# Nanobody changes against an immunity 8 family protein

The target is an immunity 8 family protein from Actinomycetota.

Target sequence: MKAVIRSLMSVDVDDLPSWAPEDDRWSLGLRILAGPDDGPGEESFDLTVCSLSWMTDQVRKDGVFAGRHHLIVEWYDWPLIEAHVRRRVATCEGADWAEVAAKIGRFAYWEFEDYVE

Starting nanobody, the first parent sequence: QVQLVESGGGSVQPGESLRLSCQASGRFFRLNIGAWYRQAPGKQRELVARINSNGQTKYGDSAWGRFTISRDNTRNTVYLQMTSLNVEDTAVYYCNGILIRMGDDADYDEYWGRGTQVTVSS

In silico complex, binder last:
Amino acid sequence: MKAVIRSLMSVDVDDLPSWAPEDDRWSLGLRILAGPDDGPGEESFDLTVCSLSWMTDQVRKDGVFAGRHHLIVEWYDWPLIEAHVRRRVATCEGADWAEVAAKIGRFAYWEFEDYVE
Amino acid sequence: QVQLVESGGGSVQPGESLRLSCQASGRFFRLNIGAWYRQAPGKQRELVARINSNGQTKYGDSAWGRFTISRDNTRNTVYLQMTSLNVEDTAVYYCNGILIRMGDDADYDEYWGRGTQVTVSS
């Protein structure tokens, strides 16, 4: 079983391809809606895309920053960001959806990451 | 398949200028990101400059204020204009490029040229 991306979106911007940050200290919440390649449905996986200058500021605040679920980039270059995200998701294979989603969860916050039945 | 071919290297005296060119060839005529790296003997390869498809640029510390990266998408070429050259600029200069494939199977590939020698000596 593999994942397929149903959509890439952000609550911060309406149009990811045309968006431009105001300066080089920016971050953007990216929501990956993905589901199984052999069935319906989707779940959310959230990733913070940010500039190196923004990340430098986070590290300097406390001397350390745990960078889980962050993608650090040189520029806001949507074609490259999209290609990278799709490449990372495409390598997530498993026996069932829970295994696939857990692998996506290694780099993007899975909405059910801490779910206990 | 993409090939990157550098040209414009050579020997010059300190204070002189050179312009390096990197021609991308093959079925794809435009790189999404172009870059120049260099490697002097006994040193690690270092970034000189990088340019994206929108013309935004980044420069390595050694290139700041003296070198300019540019591109001509019609000719599928990336340039490095080097001015005020000094002996510490002696290195092999490598073209680097990223080609992004669009669509549901979006991916990207990285390419390197073979390099062109720049020698600065009196």

Structures and outcomes alike are computed, not measured: each verdict on binding is a prediction drawn from a score of the modelled interface.

## The CDR3 loop and Arg50 of CDR2

The first candidate carried Gly103→Glu, a change in CDR3 of the binder (residues are numbered sequentially along each chain). It was predicted to bind worse, so the parent sequence was kept, as it was whenever a candidate scored below it. Gly103 had made only slight contact with the target's Arg86. An acidic side chain might be expected to suit an arginine, but the model did not place Glu103 with confidence, and the contacts do not explain the loss.

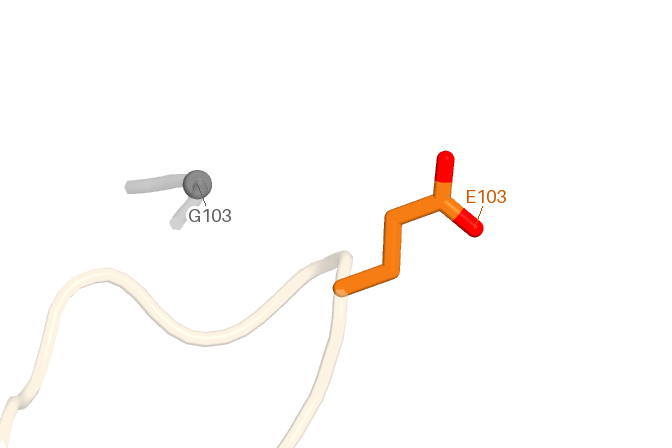
Binder change Gly103→Glu, modelled on the earlier pose, with the old side chain gray and the new one orange; no target residue, which would be blue, is close enough to be drawn. Each close-up shows one of several predicted models, with close polar atoms joined by dashes; a bond that most other predictions lack is treated as absent in the text.

The next candidate combined Arg50→Pro + Ile51→Arg in CDR2. It scored far below the parent sequence. Arg50 had formed a salt bridge with the target's Glu74 and packed against its Trp75, while Ile51 had only grazed Trp75. No reliable position emerged for either new residue. Proline carries no charge, so losing the partner for Glu74 probably contributed, though the two changes were not separated.

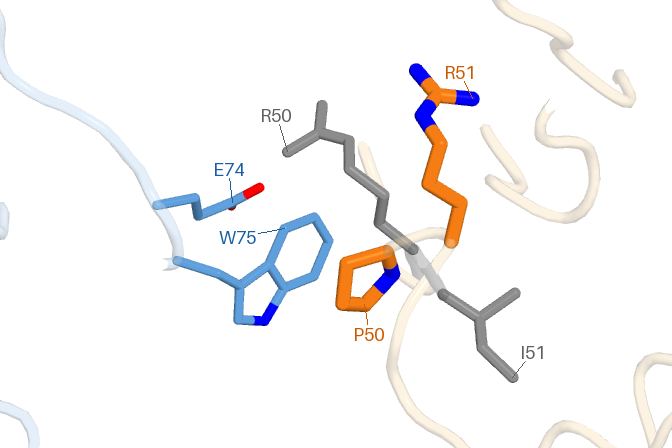
Binder changes Arg50→Pro and Ile51→Arg, modelled on the earlier pose, with target residues Glu74 and Trp75.

Three CDR3 changes came together in Met102→Asp + Gly103→Glu + Asp105→Pro. The modelled interaction got weaker. In the parent sequence, Met102 brushed the target's Glu82, Gly103 brushed Arg86, and Asp105 had no lasting contact. With so little contact to lose and the new loop uncertainly placed, the model does not show which change was responsible.

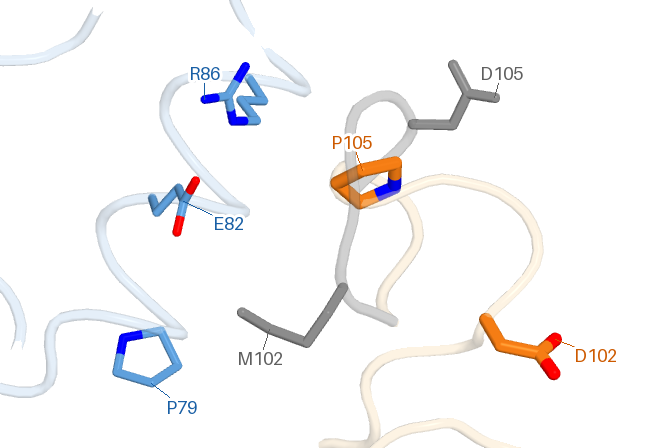
Binder changes Met102→Asp and Asp105→Pro, with target residues Pro79, Glu82 and Arg86.

The following candidate paired Thr57→Ile in CDR2 with Asp107→Leu in CDR3. It was inferior by the score. Thr57 had touched the target's Trp75 only lightly, whereas Asp107 had packed on Arg87 and formed a salt bridge with it. Leucine cannot make that charged contact, a plausible reason for the loss, although Thr57→Ile was present too and neither new side chain was placed dependably.

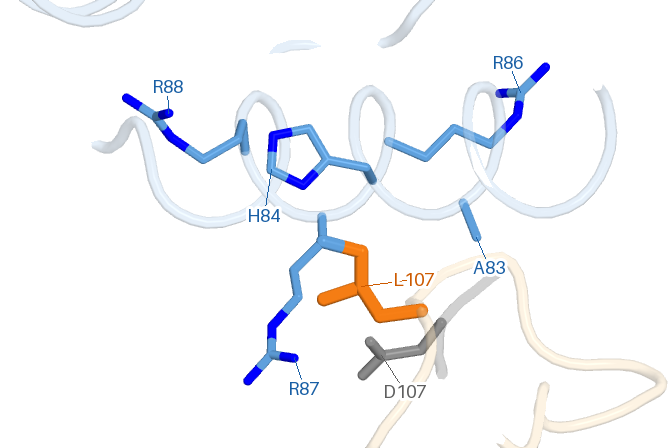
Binder change Asp107→Leu, with target residues Ala83, His84, Arg86, Arg87 and Arg88.

## CDR3 positions 102 to 107, with Arg50

Met102→Asp was then tried alone. It was predicted to bind far better than the parent sequence and was carried forward. Asp102 itself made no lasting contact, and the faint touch on the target's Glu82 disappeared. The gains lay elsewhere: Ser53 of the binder made hydrogen bonds to the target's Asp77 through both its backbone and its side chain, and Tyr108 gained one to Arg87. Arg50 no longer packed on Trp75, nor Asp107 on Arg87. The benefit therefore appears to be indirect, and its cause is not visible in the contacts.

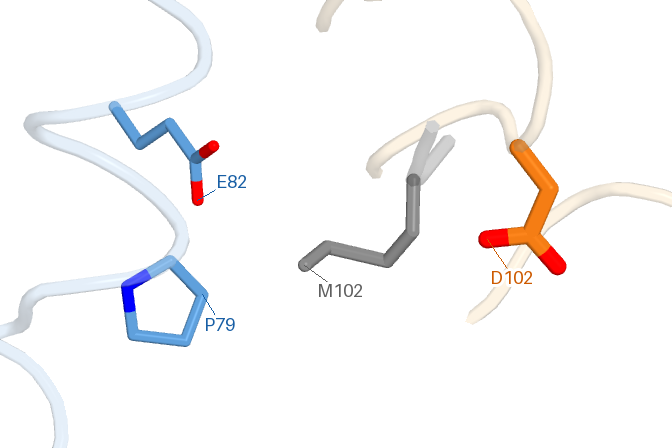
Binder change Met102→Asp, with target residues Pro79 and Glu82.

On this new parent sequence, Arg50→Trp + Asp107→Tyr replaced two charged residues with aromatic ones. The candidate was computed to be far less favorable. Arg50 had still held its salt bridge with the target's Glu74, while Asp107 now had no steady contact. Tryptophan cannot replace a positive charge, which probably mattered, but the pair was tested together and its modelled placement was uncertain.

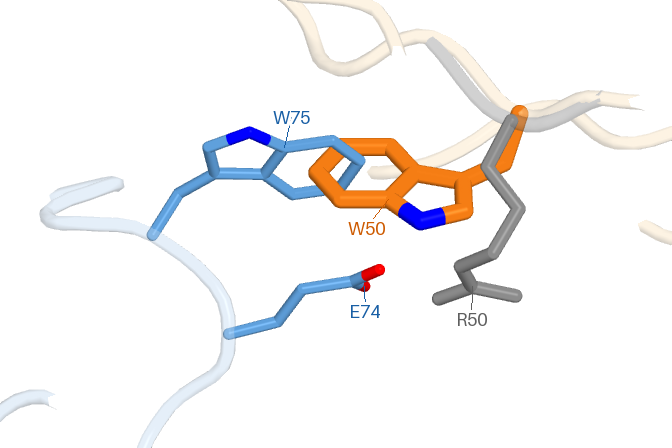
Binder change Arg50→Trp, modelled on the earlier pose, with target residues Glu74 and Trp75.

Gly103→Glu returned as a single change, now beside Asp102. It scored far below the parent sequence. Gly103 had no steady contact in this model, and Glu103 gained no trustworthy one. A second acidic residue next to Asp102 may have been unwelcome through charge repulsion, but the same change had also lost ground beside Met102, so this cannot be the whole explanation.

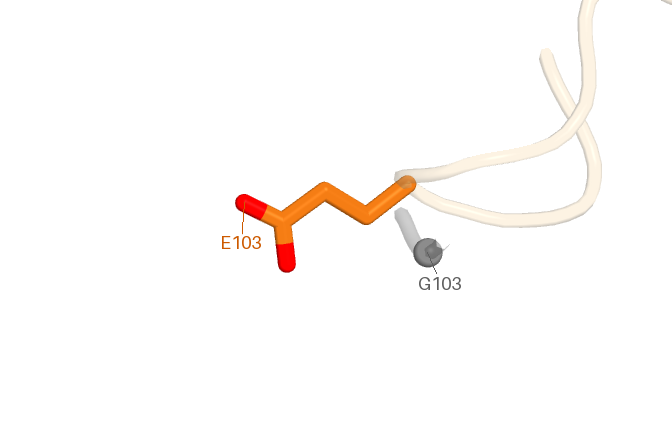
Binder change Gly103→Glu; no target residue is close enough to be drawn.

Next came Asp104→Asn + Asp105→Pro, also in CDR3. The modelled interaction became much weaker. Neither aspartate had touched the target steadily, and neither replacement settled into a confident position. The contacts leave the size of the drop unexplained, and the two changes cannot be told apart here.

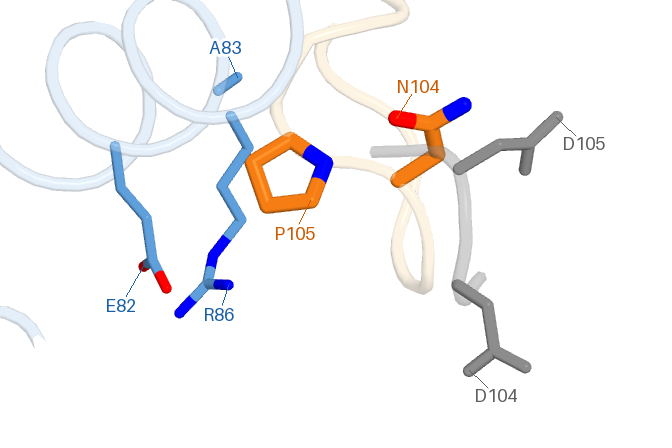
Binder changes Asp104→Asn and Asp105→Pro, modelled on the earlier pose, with target residues Glu82, Ala83 and Arg86.

## CDR1, CDR2 and the target's Trp75

Phe28→Ile altered a CDR1 residue that did not contact the target. It was far inferior by the score. Ile28 made no steady contact either. Elsewhere, Arg50 regained its packing on the target's Trp75, while Tyr108 lost its hydrogen bond to Arg87. That single loss seems too small to account for the result. Isoleucine lacks the aromatic ring of phenylalanine, so an effect within the nanobody itself is possible.

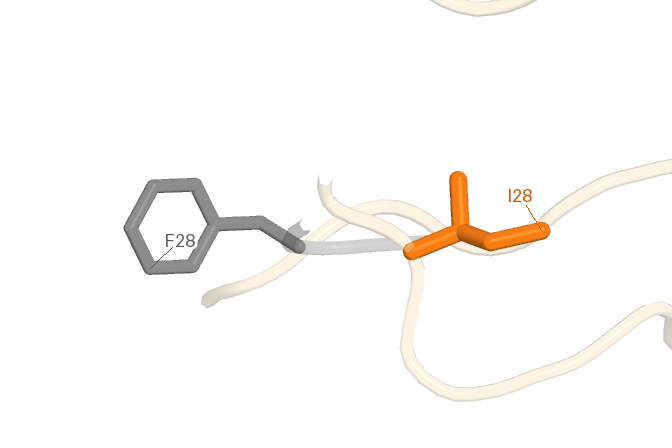
Binder change Phe28→Ile; no target residue is close enough to be drawn.

Asn52→Ile in CDR2 was joined with Asp107→Leu in CDR3. The candidate was predicted to bind far worse. Asn52 had packed on the target's Trp75, while Asp107 had no lasting contact in this parent sequence. Both changes put a greasy side chain where a polar one had been, which may have suited these positions poorly, but the new residues had no dependable pose to examine.

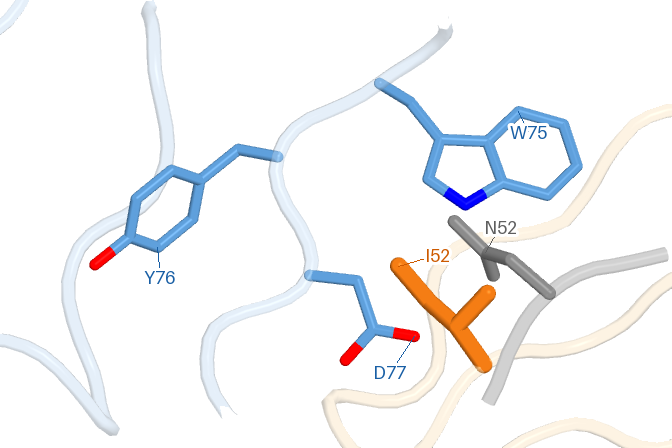
Binder change Asn52→Ile, with target residues Trp75, Tyr76 and Asp77.

A wider candidate carried Ile33→Thr + Arg50→Ala + Ile98→Met, one change in each CDR. It scored far below the parent sequence. Ile33 had packed on the target's Trp75, Arg50 had paired with Glu74, and Ile98 had packed on Leu80. Alanine has no charge to offer Glu74, a likely part of the loss. The shares of the other two changes remain unknown because the altered interface was not confidently modelled.

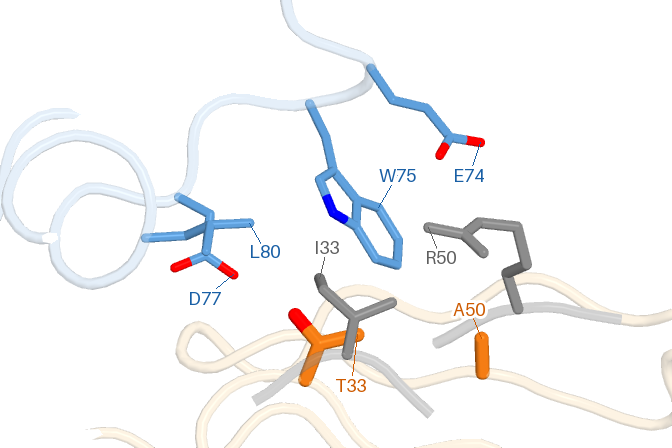
Binder changes Ile33→Thr and Arg50→Ala, with target residues Glu74, Trp75, Asp77 and Leu80.

## CDR3 near the target's arginines

Asp104→Asn + Asp109→Glu changed two CDR3 residues that had no steady contact. The candidate was predicted to bind better, and both changes were carried forward. Glu109 formed a salt bridge with the target's Arg87, and Asn104 came into light contact with Arg86, while Ala106 lost its packing on Arg86. Glutamate keeps the negative charge on a longer side chain, which may have helped it reach Arg87. The contribution of Asn104 was not isolated.

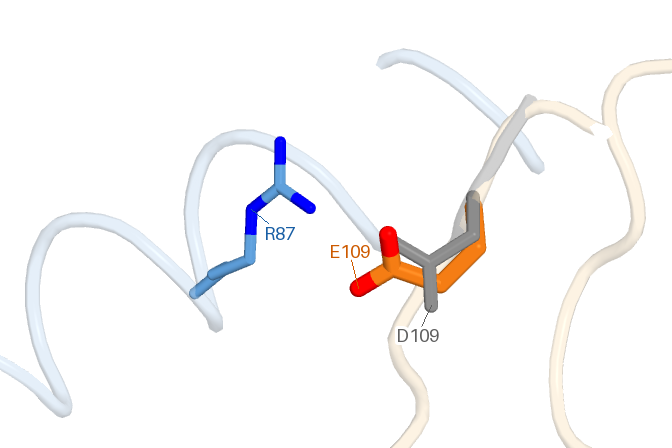
Binder change Asp109→Glu, with target residue Arg87.

Arg101→Pro was then tested alone in the updated parent sequence. It was computed to be far less favorable. Arg101 had made no steady contact with the target, so no direct interaction was forfeited. Proline is more rigid than arginine and may have disturbed the loop, but the pose was too uncertain to show this.

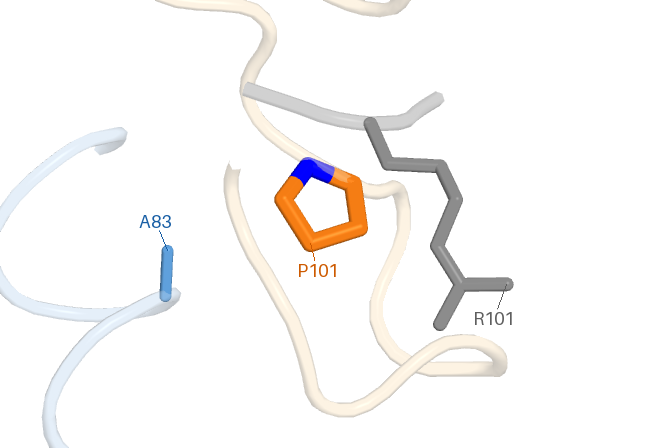
Binder change Arg101→Pro, with target residue Ala83.

## The target's Glu74, Trp75 and Asp77

Asn32→Gln + Arg50→Phe + Asp107→Thr again reached across all three CDRs. The modelled interaction got far weaker. In the parent sequence, Asn32 was hydrogen-bonded to the target's Asp77, Arg50 was paired with Glu74, and Asp107 packed on Arg87 and formed a salt bridge with it. Phenylalanine and threonine are uncharged, so both salt bridges lost their binder partner. That fits the result, though it does not divide the blame among the three changes.

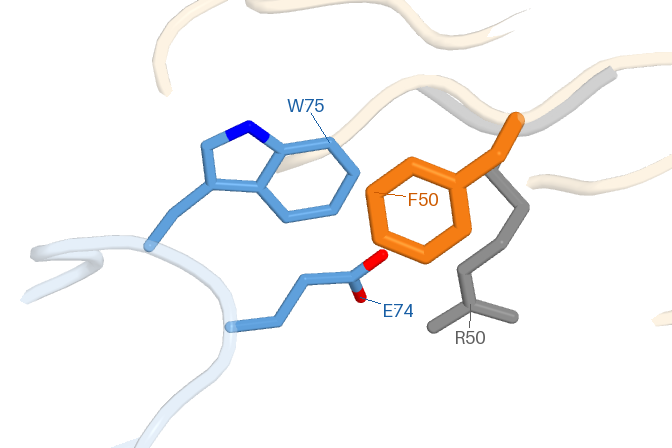
Binder change Arg50→Phe, modelled on the earlier pose, with target residues Glu74 and Trp75.

Arg50→Tyr tested this CDR2 position by itself. It, too, was far inferior by the score. Arg50 had packed on the target's Glu74 and formed a salt bridge with it; Tyr50 had no confident placement. Tyrosine is polar and aromatic but does not normally carry a positive charge, so the missing charge is the simplest explanation.

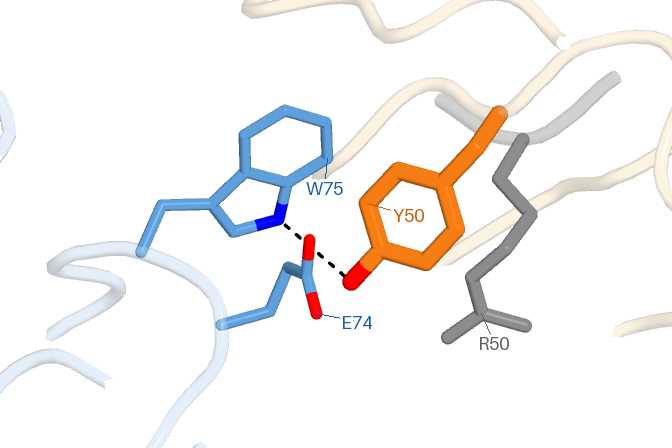
Binder change Arg50→Tyr, with target residues Glu74 and Trp75.

The next CDR2 pair was Gln56→Leu + Lys58→Phe. It was predicted to bind far worse. Gln56 had packed on the target's Trp75. Lys58 had done more, with a salt bridge to Glu74, a hydrogen bond to that residue's backbone, and packing on both Glu74 and Trp75. Phenylalanine might still stack against a tryptophan, but it cannot pair with an acid. Losing the lysine's charge probably hurt, although Gln56→Leu may have added to the damage.

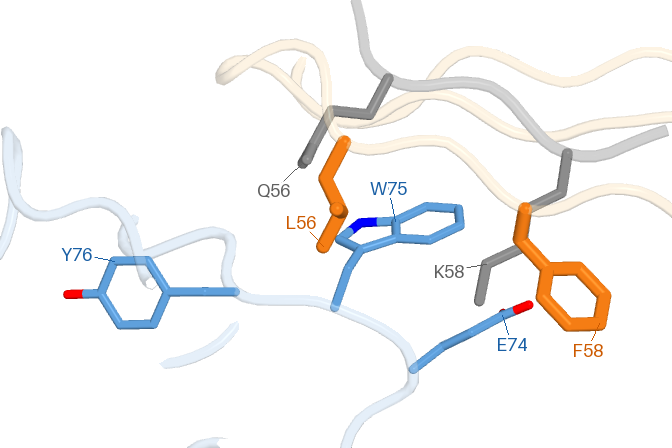
Binder changes Gln56→Leu and Lys58→Phe, with target residues Glu74, Trp75 and Tyr76.

## The target's helical surface

Ile33→Val + Tyr108→Ile joined a CDR1 change to one in CDR3. The candidate scored far below the parent sequence. Val33 still packed on the target's Trp75. Ile108 still packed on Leu80, Ala83 and His84, but the contacts with Arg87 and the hydrogen bonds to His84 and Arg87 were gone. Isoleucine's side chain cannot form hydrogen bonds, which points to position 108 as the likelier source of the loss without proving it.

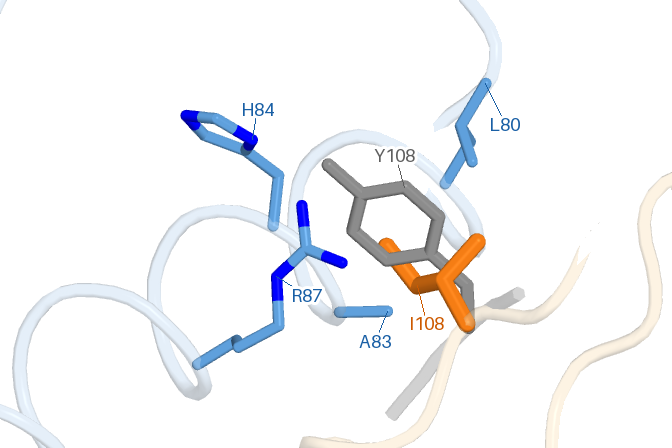
Binder change Tyr108→Ile, with target residues Leu80, Ala83, His84 and Arg87.

Ile100→Val + Tyr108→Met altered two CDR3 contact residues. It was computed to be far less favorable. Ile100 had packed on the target's Pro79, Leu80 and Ala83, and Tyr108 had combined packing with hydrogen bonds to His84 and Arg87. Methionine is greasy but lacks tyrosine's hydroxyl group, a plausible weakness here. Valine's smaller size may also have counted, and no firm pose separated the two.

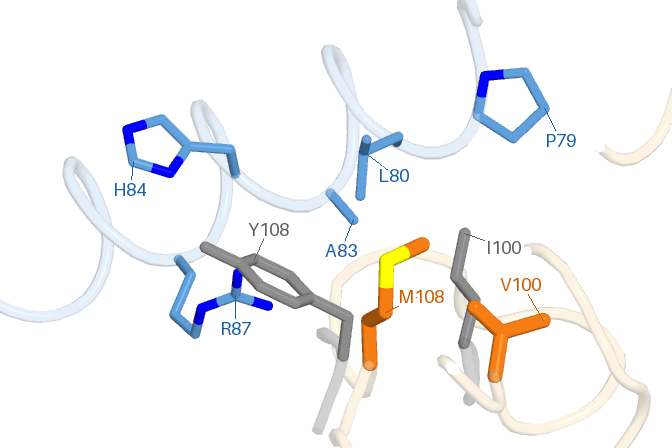
Binder changes Ile100→Val and Tyr108→Met, with target residues Pro79, Leu80, Ala83, His84 and Arg87.

Three CDR3 changes were then combined: Arg101→Pro + Gly103→Glu + Asp105→Pro. The candidate was superior by the score, and all three were carried forward. Pro105 packed on the target's Ala83, a reasonable match between two small nonpolar side chains. Ala106 packed on Arg86 and Arg87 and made a backbone hydrogen bond to Arg87, while Tyr108 lost one hydrogen bond to Arg87. Pro101 and Glu103 made no steady contact. Each had scored far below its parent sequence when tried alone, so the benefit appears to depend on the combination.

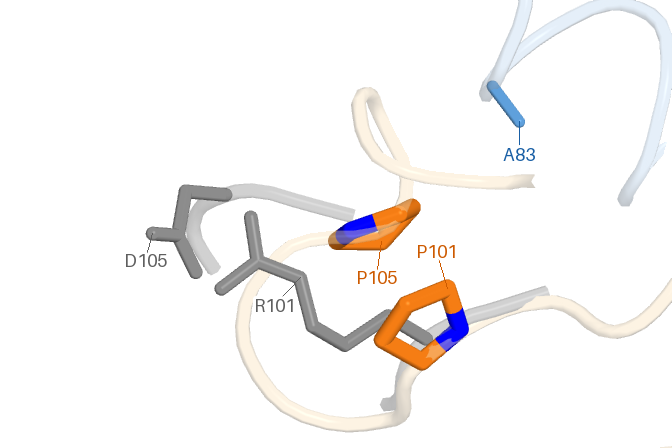
Binder changes Arg101→Pro and Asp105→Pro, with the old binder laid onto the new pose and target residue Ala83.

## What this target wants from a binder

The last candidate was the best overall, predicted to bind far better than the starting nanobody. It carried Arg101→Pro, Met102→Asp, Gly103→Glu, Asp104→Asn, Asp105→Pro and Asp109→Glu.

Final sequence: QVQLVESGGGSVQPGESLRLSCQASGRFFRLNIGAWYRQAPGKQRELVARINSNGQTKYGDSAWGRFTISRDNTRNTVYLQMTSLNVEDTAVYYCNGILIPDENPADYEEYWGRGTQVTVSS

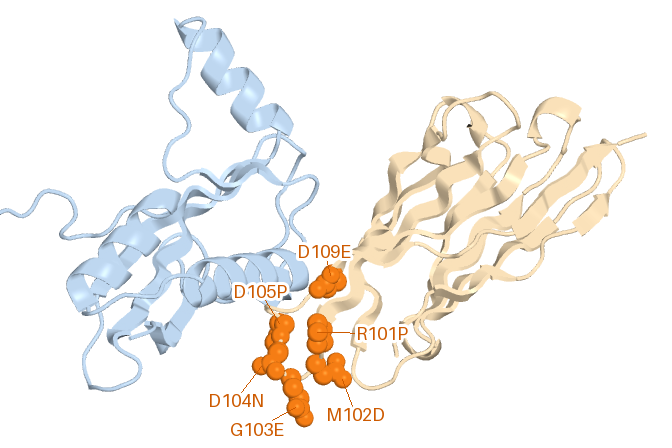
The whole final complex, with the target pale blue, the binder pale orange, and side chains that differ from the start shown as orange spheres.

The predictions favor positive charge facing the target's Glu74. Arg50 is the clearest case: tyrosine alone scored far lower, and proline, tryptophan, alanine and phenylalanine all failed in combinations. Lys58 probably plays a similar role, though it was tested only alongside Gln56→Leu. Around Trp75 and Asp77, the final model relies on Ile33, Asn52 and Gln56 for packing and on Asn32 and Ser53 for hydrogen bonds.

On the helical surface, Ile98 and Ile100 supply nonpolar packing, and Tyr108 adds hydrogen bonds to His84 and Arg87. Keeping tyrosine there is favored, with some doubt, since both replacements came with another change. Asp107 also looks better left alone, but it was never tested singly.

The rest of CDR3 is best judged as a unit. Asp102 helped alone without touching the target, whereas Pro101 and Glu103 were favorable only in company. Pro105 lost ground in two combinations before succeeding in a third. The predictions therefore caution against uncharged residues at position 50, and against judging a loop change by its own contacts or by a single background.